Mutational analysis of a minibinder against a lumazine-binding protein

The site on this lumazine-binding protein from Alphaproteobacteria posed a mixed chemical problem. Aliphatic and aromatic side chains on its helices and strands lay beside an acidic loop and several basic residues, so a binder had to cover nonpolar surface while leaving charged groups paired or exposed to water.

Target sequence: MSDDYRAVAQQLKTYFNGLHYSDTVLLRRVLHPKARYVTATGEELVNLSMDEYLPIVAKRASPASRGEERKDEIVSIEFAGPKTAFAIVHCAVGERYFTDFLTFIKDRGRWQIISKVFHYDIVTGDTRKREDETCLT

Starting minibinder, 78 residues: GPRTRRQRRREARLFRRTKPRIRDALPPELVGMFDAMPERVLLVVFGALARAREESGKGLPTPRDAAEAFARYLGQPQ

Predicted complex (target, then binder):
Amino acid sequence: MSDDYRAVAQQLKTYFNGLHYSDTVLLRRVLHPKARYVTATGEELVNLSMDEYLPIVAKRASPASRGEERKDEIVSIEFAGPKTAFAIVHCAVGERYFTDFLTFIKDRGRWQIISKVFHYDIVTGDTRKREDETCLT
Amino acid sequence: GPRTRRQRRREARLFRRTKPRIRDALPPELVGMFDAMPERVLLVVFGALARAREESGKGLPTPRDAAEAFARYLGQPQ
């Protein structure tokens, strides 16, 4: 296991913890300041800067505070060169099961996510929706 | 491409006009967060929805359409 693989895997652990605890200090260590948060899961194409995404994280109740079980998984880490990597990971937040395509760069000696592109599926509906609530997701 | 300044202004005016009805259509547990969110962030989500609907020929977002989009990104975002 290479030093770079261990470094990216450690950053992924920090990323998962940042999500679970809604900890923007941890997330800022992993997400490059110029990173983009992108998804087309809904009807809309969402593309947020870190200054747009992190306030959302900061203002919500964390998965940890809701007692949510973690389902974090590193599927793969691939290296294109000494400063470029691509990771596929999973995690769960609420009823949503996320698949993240994470592009990493090594900037000033640190591996950081420069692109977070994801999709989620609804896998558990145990907040047991009223009929109208199922139309909201 | 990037939104033009004219497009951003149009989206902002529409959002501000419809904001009370969007708020009324949100799940109650999200209202506090919606109220506390910087308008700049809300406008990114609303603008993305407006553009998607324009590209699909569906007309302007209704308050219910917007509330659904906000629930996706405020409720349990990653």

All structures and binding effects described here were computed, and none was measured. In the starting model, binder helix 2 lay against target Ile56, Lys59 and Arg60, helix 3 reached target Glu43 and Glu44, and the C-terminus extended toward target Leu19 and Phe98. Each mutant was made from, and compared with, the best binder so far, called the working design.

The first mutant was P27L/A69I/Q78N. Binder Pro27 had no stable target contact and Ala69 only grazed target Glu44, whereas Gln78 lay against target Leu19, Cys91, Phe98 and Lys116 and hydrogen-bonded to Asp100. Introducing the three mutations gave a large decline in predicted binding. The mutant could not be placed reliably on the target, and no single mutation could be blamed.

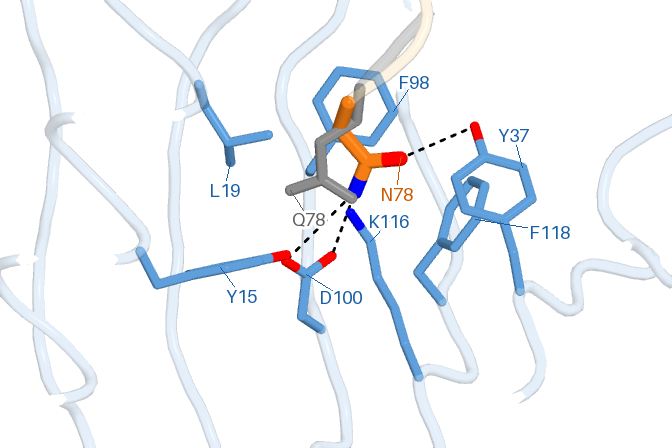
Q78N is shown with the old side chain in gray, the new one in orange and target residues, including Leu19, Phe98, Asp100 and Lys116, in blue. Here and below, any dashes link polar atoms that lie close in one sampled model; the discussion ignores those that don't recur across predictions.

P27M/M37S/A52M changed the same proline along with binder Met37, which rested on target Pro55, Ile56 and Lys59, and binder Ala52, which met target Glu43 and Glu44. Computational assessment placed it far below the working design. No dependable pose emerged. Loss of the methionine's nonpolar contacts may have contributed, although its effect was not isolated.

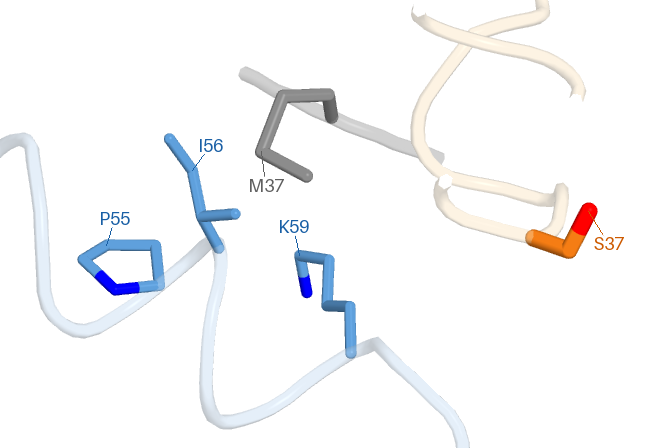
M37S is shown near target Pro55, Ile56 and Lys59, with the mutant laid onto the earlier design's pose.

G75S added a small polar side chain at binder Gly75, a helix 4 residue with no persistent target contact. Following this mutation, the complex showed severely impaired binding in the prediction. The binder's placement became uncertain, a result that the starting contacts did not explain.

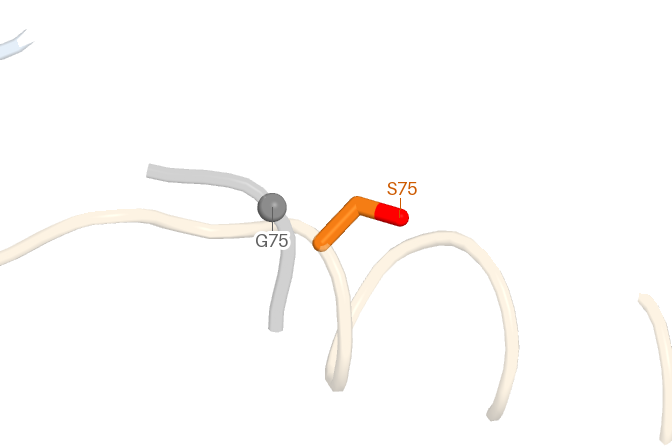
G75S is shown with no target residue close enough to be drawn.

R21E reversed the charge of binder Arg21 in helix 1, which had no regular partner on the target. In silico, it left affinity about the same. Glu21 also stayed out of the interface, which probably explained the tolerance, and the starting sequence remained the working design.

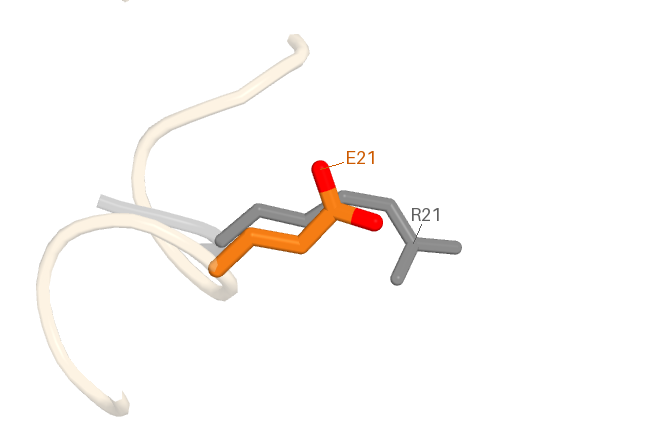
R21E is shown with no target residue within drawing distance.

P77I replaced binder Pro77 in the C-terminal loop, which touched target Ile56 and Arg60 and made a backbone hydrogen bond to the latter. The mutant's predicted affinity appeared far higher than that of the working design, and the mutation was carried forward. Ile77 lay against target Tyr53 and Ile56, and the pose shifted. Binder Ala36 gained contact with target Pro55 and Ile56, and binder Pro38 with target Glu52, while binder Met37 and Val41 lost some packing. A branched nonpolar side chain and a less constrained backbone plausibly fitted this hydrophobic patch better.

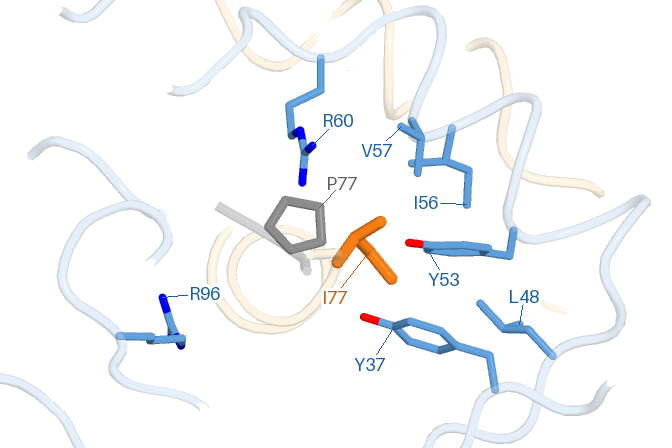
P77I is shown among target residues including Tyr37, Tyr53, Ile56 and Arg60.

Y73I/I77W/Q78M altered the new isoleucine, binder Tyr73, which touched target Val46, and binder Gln78, which retained its contacts with target Leu19, Phe98, Asp100 and Lys116. For the modelled complex, this was a strongly affinity-reducing change. No reliable bound arrangement was found. Tryptophan may have been too bulky, and methionine lacked glutamine's hydrogen-bonding amide, but the effects could not be separated.

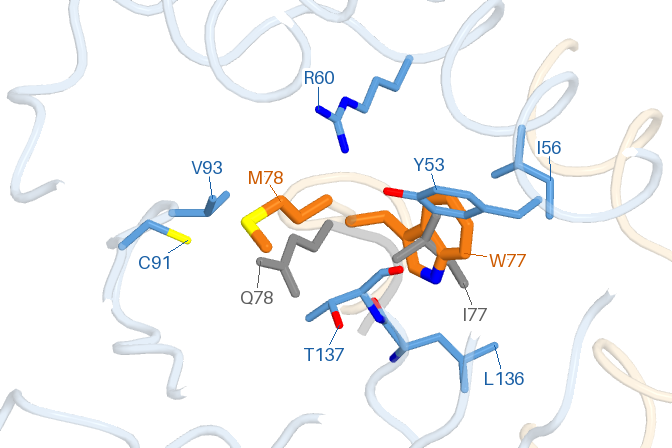
Q78M and I77W are shown with target residues including Tyr53, Ile56, Arg60, Cys91 and Val93.

A36G/A67S/Q78L changed binder Gln78 again, together with Ala36, which sat on target Pro55 and Ile56, and binder Ala67, which brushed target Leu136. Introducing these mutations produced a steep fall in predicted binding. Gly36 made only marginal contact, and Ser67 had no lasting partner. Binder Leu78 lay against target Leu19, Val93 and Phe98 but lacked the hydrogen bonds to Asp100 and Arg60. Either the nonpolar terminus or a helix-weakening glycine could have been responsible.

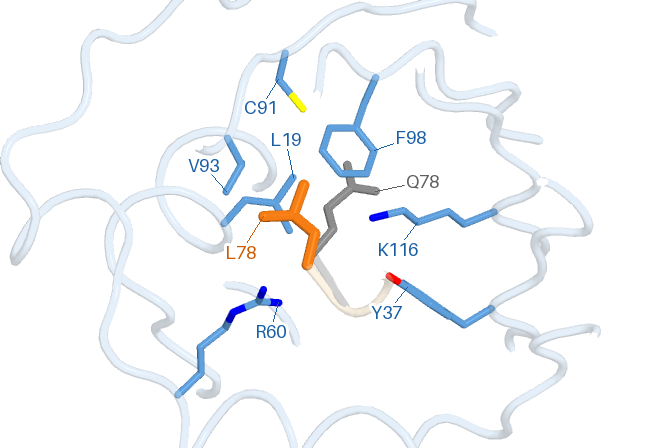
Q78L is shown with target residues including Leu19, Tyr37, Val93 and Phe98.

A36L enlarged binder Ala36 alone, where helix 2 met target Pro55 and Ile56. The calculation ranked this mutant far below the working design. Leu36 touched target Pro55 and Lys59 instead, binder Met33 lost target Lys59, and binder Gln76 lost its backbone hydrogen bond to target Tyr37. A new salt bridge from binder Arg72 to target Glu43 did not compensate. The larger side chain probably kept the helices from seating closely.

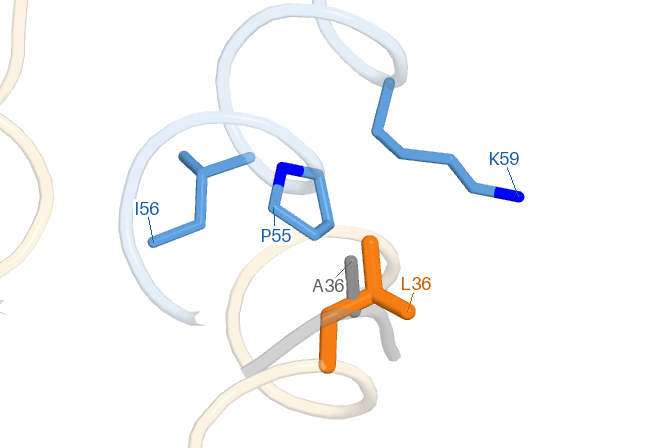
A36L is shown beside target Pro55, Ile56 and Lys59.

Q76Y replaced binder Gln76 in helix 4, which both packed against and hydrogen-bonded to target Tyr120 and made a backbone hydrogen bond to target Tyr37. After this mutation, the complex showed much weaker predicted binding. Tyr76 only skimmed target Tyr37 and Phe98, suggesting that a rigid ring could not reproduce the interactions of the flexible amide side chain.

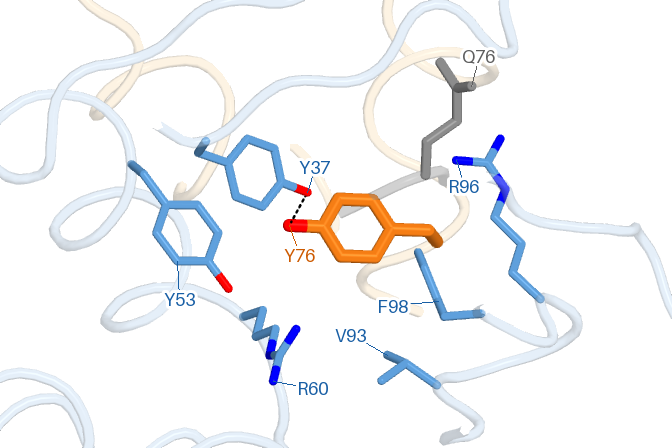
Q76Y is shown near target residues including Tyr37, Arg96 and Phe98, with the old binder laid onto the new pose.

M33Y/M37Y/R51E changed two binder methionines that lay on target Ile56, with Met33 also reaching target Lys59 and Arg60, and reversed the charge of binder Arg51, which lightly touched target Glu44. In silico, the combination lowered affinity sharply. Its pose was unresolved. Crowding by two rings and repulsion from the acidic loop were both plausible causes.

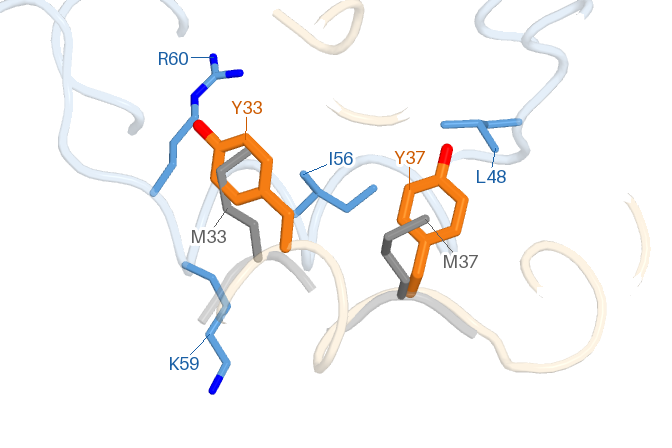
M33Y and M37Y are shown with target Leu48, Ile56, Lys59 and Arg60.

A36Y put an aromatic ring in place of the binder alanine facing target Pro55 and Ile56. Compared with the working design, its computed affinity appeared far lower. Tyr36 packed only against target Lys59, and the contacts elsewhere changed as they had with leucine, again suggesting too little room for a large side chain.

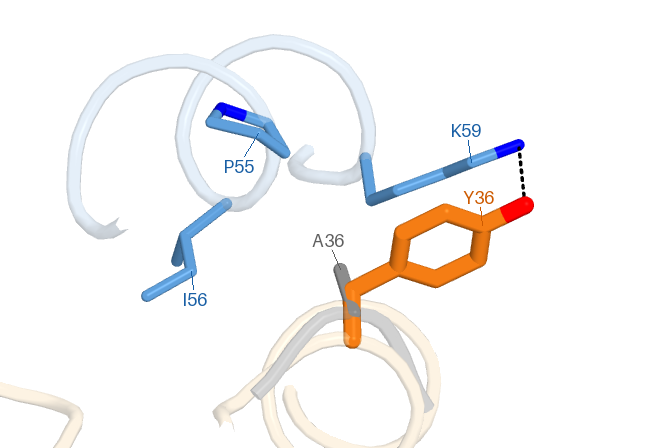
A36Y is shown beside target Pro55, Ile56 and Lys59.

P38T replaced binder Pro38, which lay in the loop between helices 2 and 3 and rested on target Glu52. For the modelled complex, this was an affinity-enhancing change, and it joined P77I in the working design. Thr38 itself scarcely reached target Glu52, but binder Val41 now packed there. Binder Arg40 approached the like-charged target Arg36, while binder Ala36 and Ala48 lost contact with target Ile56 and Glu44, respectively. The contacts gave no clear explanation, though a freer loop may have let helix 3 settle differently.

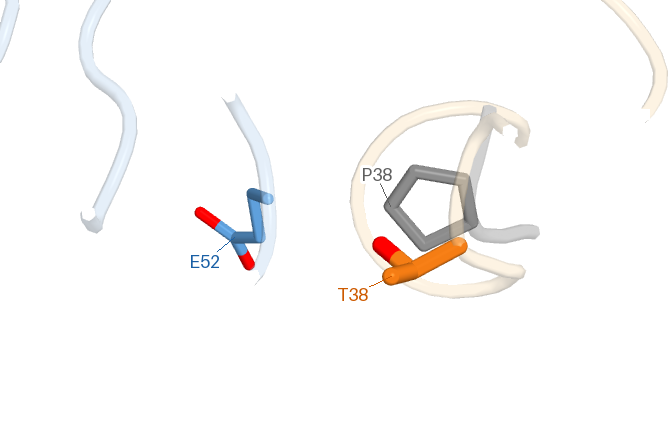
P38T is shown next to target Glu52.

Y73L exchanged binder Tyr73, the helix 4 residue lying on target Val46, for an aliphatic residue. Introducing it brought a decline in predicted binding. Leu73 still touched target Val46, but binder Gln76 lost its own contact with that valine and a hydrogen bond to the backbone of target Gly42. A broad aromatic ring may have covered this strand surface better than leucine did.

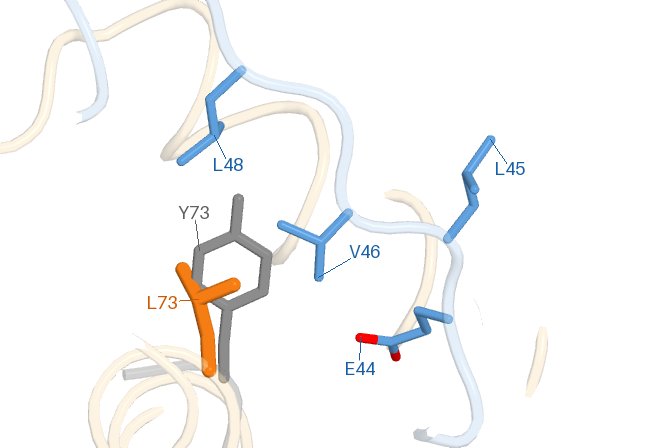
Y73L is shown with target Glu44, Leu45, Val46 and Leu48.

R40D reversed the charge of binder Arg40 in helix 3, which formed a salt bridge with target Glu52 and a hydrogen bond to the backbone of target Asn47, but also lay near target Arg36. The prediction placed it about level with the working design, and it was not retained. Asp40 made no stable target contact, so relief of repulsion may have offset the lost attractions.

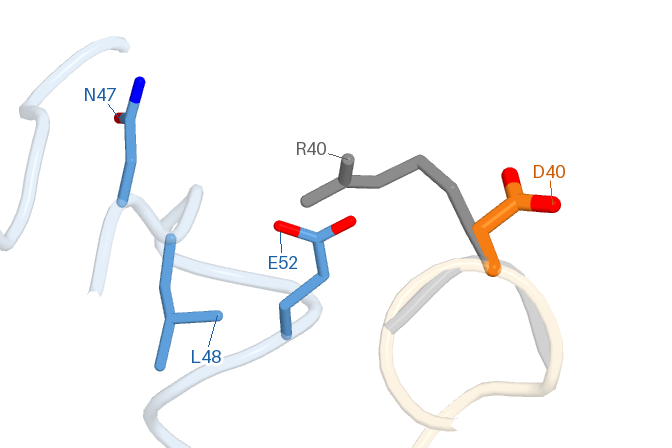
R40D is shown with target Asn47, Leu48 and Glu52.

Y73F/G75S/Q78N changed three residues near the binder's C-terminus. Tyr73 touched target Val46, and binder Gly75 by now made a backbone hydrogen bond to target Arg96. Binder Gln78 lay against target Leu19, Tyr37, Phe98 and Lys116, with hydrogen bonds that included one to Asp100. Following these mutations, the complex showed improved predicted binding, and all three were carried forward. Phe73 and Ser75 preserved their predecessors' contacts. Asn78 packed against target Leu19, Val93 and Phe98, made backbone hydrogen bonds to Tyr37, Tyr53 and Lys116, and hydrogen-bonded to Arg60 but not Asp100. Binder Ile77 gained target Tyr37 and binder Ala48 regained target Glu44, although binder Gln76 lost the same contacts as with Y73L. The shorter amide may have suited the shifted pose, but no mutation could be credited alone. G75S and Q78N had both appeared in much poorer mutants of the starting design, which suggested a dependence on the surrounding sequence.

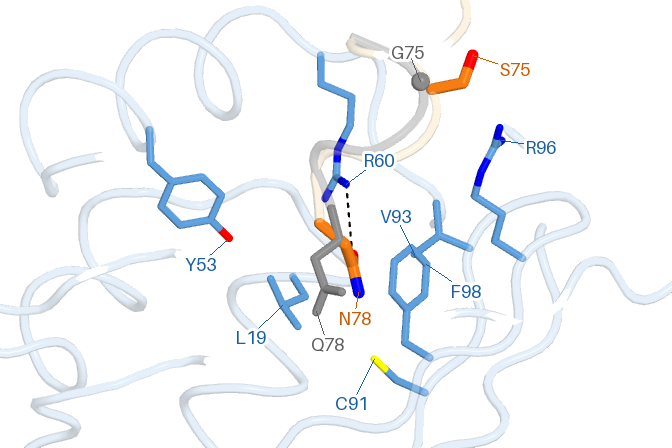
Q78N and G75S are shown with target residues including Leu19, Tyr53, Arg60, Val93, Arg96 and Phe98.

R40D was then made in this updated design, where binder Arg40 still engaged target Glu52 and Asn47 close to target Arg36. In silico, it lowered affinity. Asp40 again found no lasting partner, and the salt bridge between binder Arg72 and target Glu43 also disappeared. That additional loss may have tipped a previously even trade.

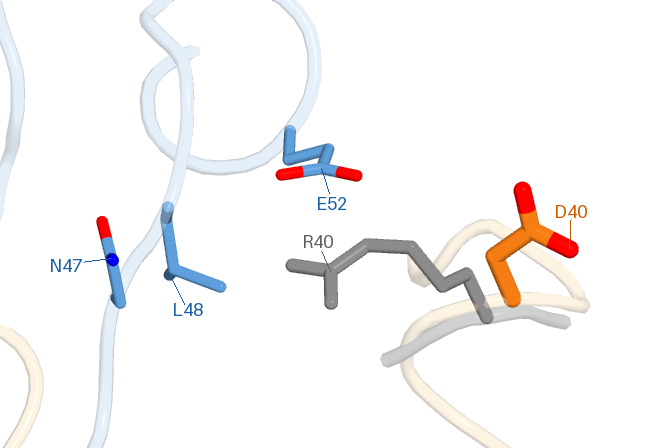
R40D is shown in the updated design near target Asn47, Leu48 and Glu52.

A36Y was also revisited, with binder Ala36 now resting only on target Pro55. The mutant's predicted affinity appeared far lower than the working design's. Tyr36 kept that contact, but the pose shifted. Binder Met33, Met37 and Arg72 lost their interactions with target Arg60, Ile56 and Glu43, respectively, while binder Arg3, Val44 and Arg51 gained others in and beside the acidic loop. Bulk at this position again seemed to disturb the seating of helix 2.

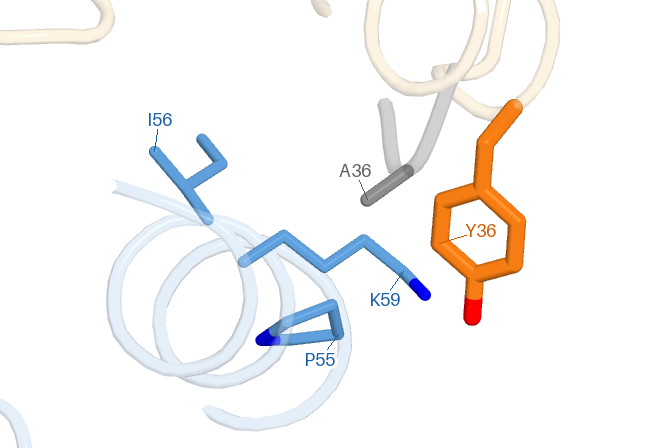
A36Y is shown in the updated design beside target Pro55, Ile56 and Lys59.

The best design overall carried P38T/Y73F/G75S/P77I/Q78N. Its interface was modelled with confidence, and its predicted binding was far better than that of the starting design.

Final sequence: GPRTRRQRRREARLFRRTKPRIRDALPPELVGMFDAMTERVLLVVFGALARAREESGKGLPTPRDAAEAFARFLSQIN

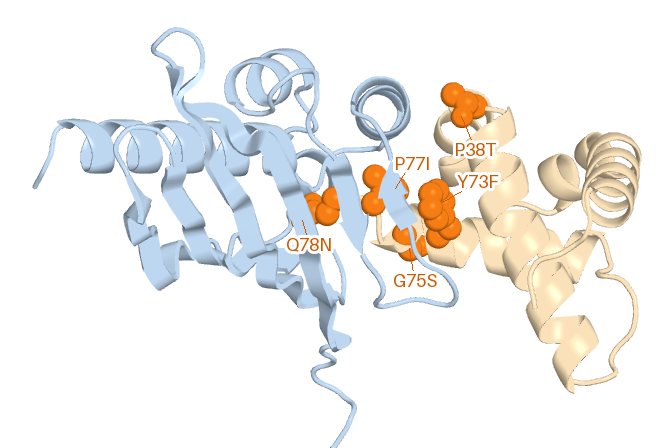
The whole final complex is shown with the target in pale blue, the binder in pale orange and the side chains that differ from the start as orange spheres.

Taken together, the predictions favored a binder whose C-terminus combined nonpolar packing with hydrogen bonds. The clearest gain came from a branched aliphatic residue, Ile77, which finally lay against target Tyr37, Tyr53 and Ile56. Amides flanked it, with binder Gln76 at target Tyr120 and binder Asn78 among target Leu19, Arg60, Val93 and Phe98. An aromatic residue was preferred at binder position 73, over target Val46, and threonine was preferred to proline at position 38. Along the target helix, the favored binder kept a small Ala36 against target Pro55, flexible Met33 and Met37 on target Ile56, and Arg40 paired with target Glu52, although the methionines were never varied singly. The predictions argued against bulk at binder position 36, tyrosine at 76, leucine at 73 and, in the final background, aspartate at 40. Nonpolar residues at 78 were also disfavored, though only in combination with other mutations.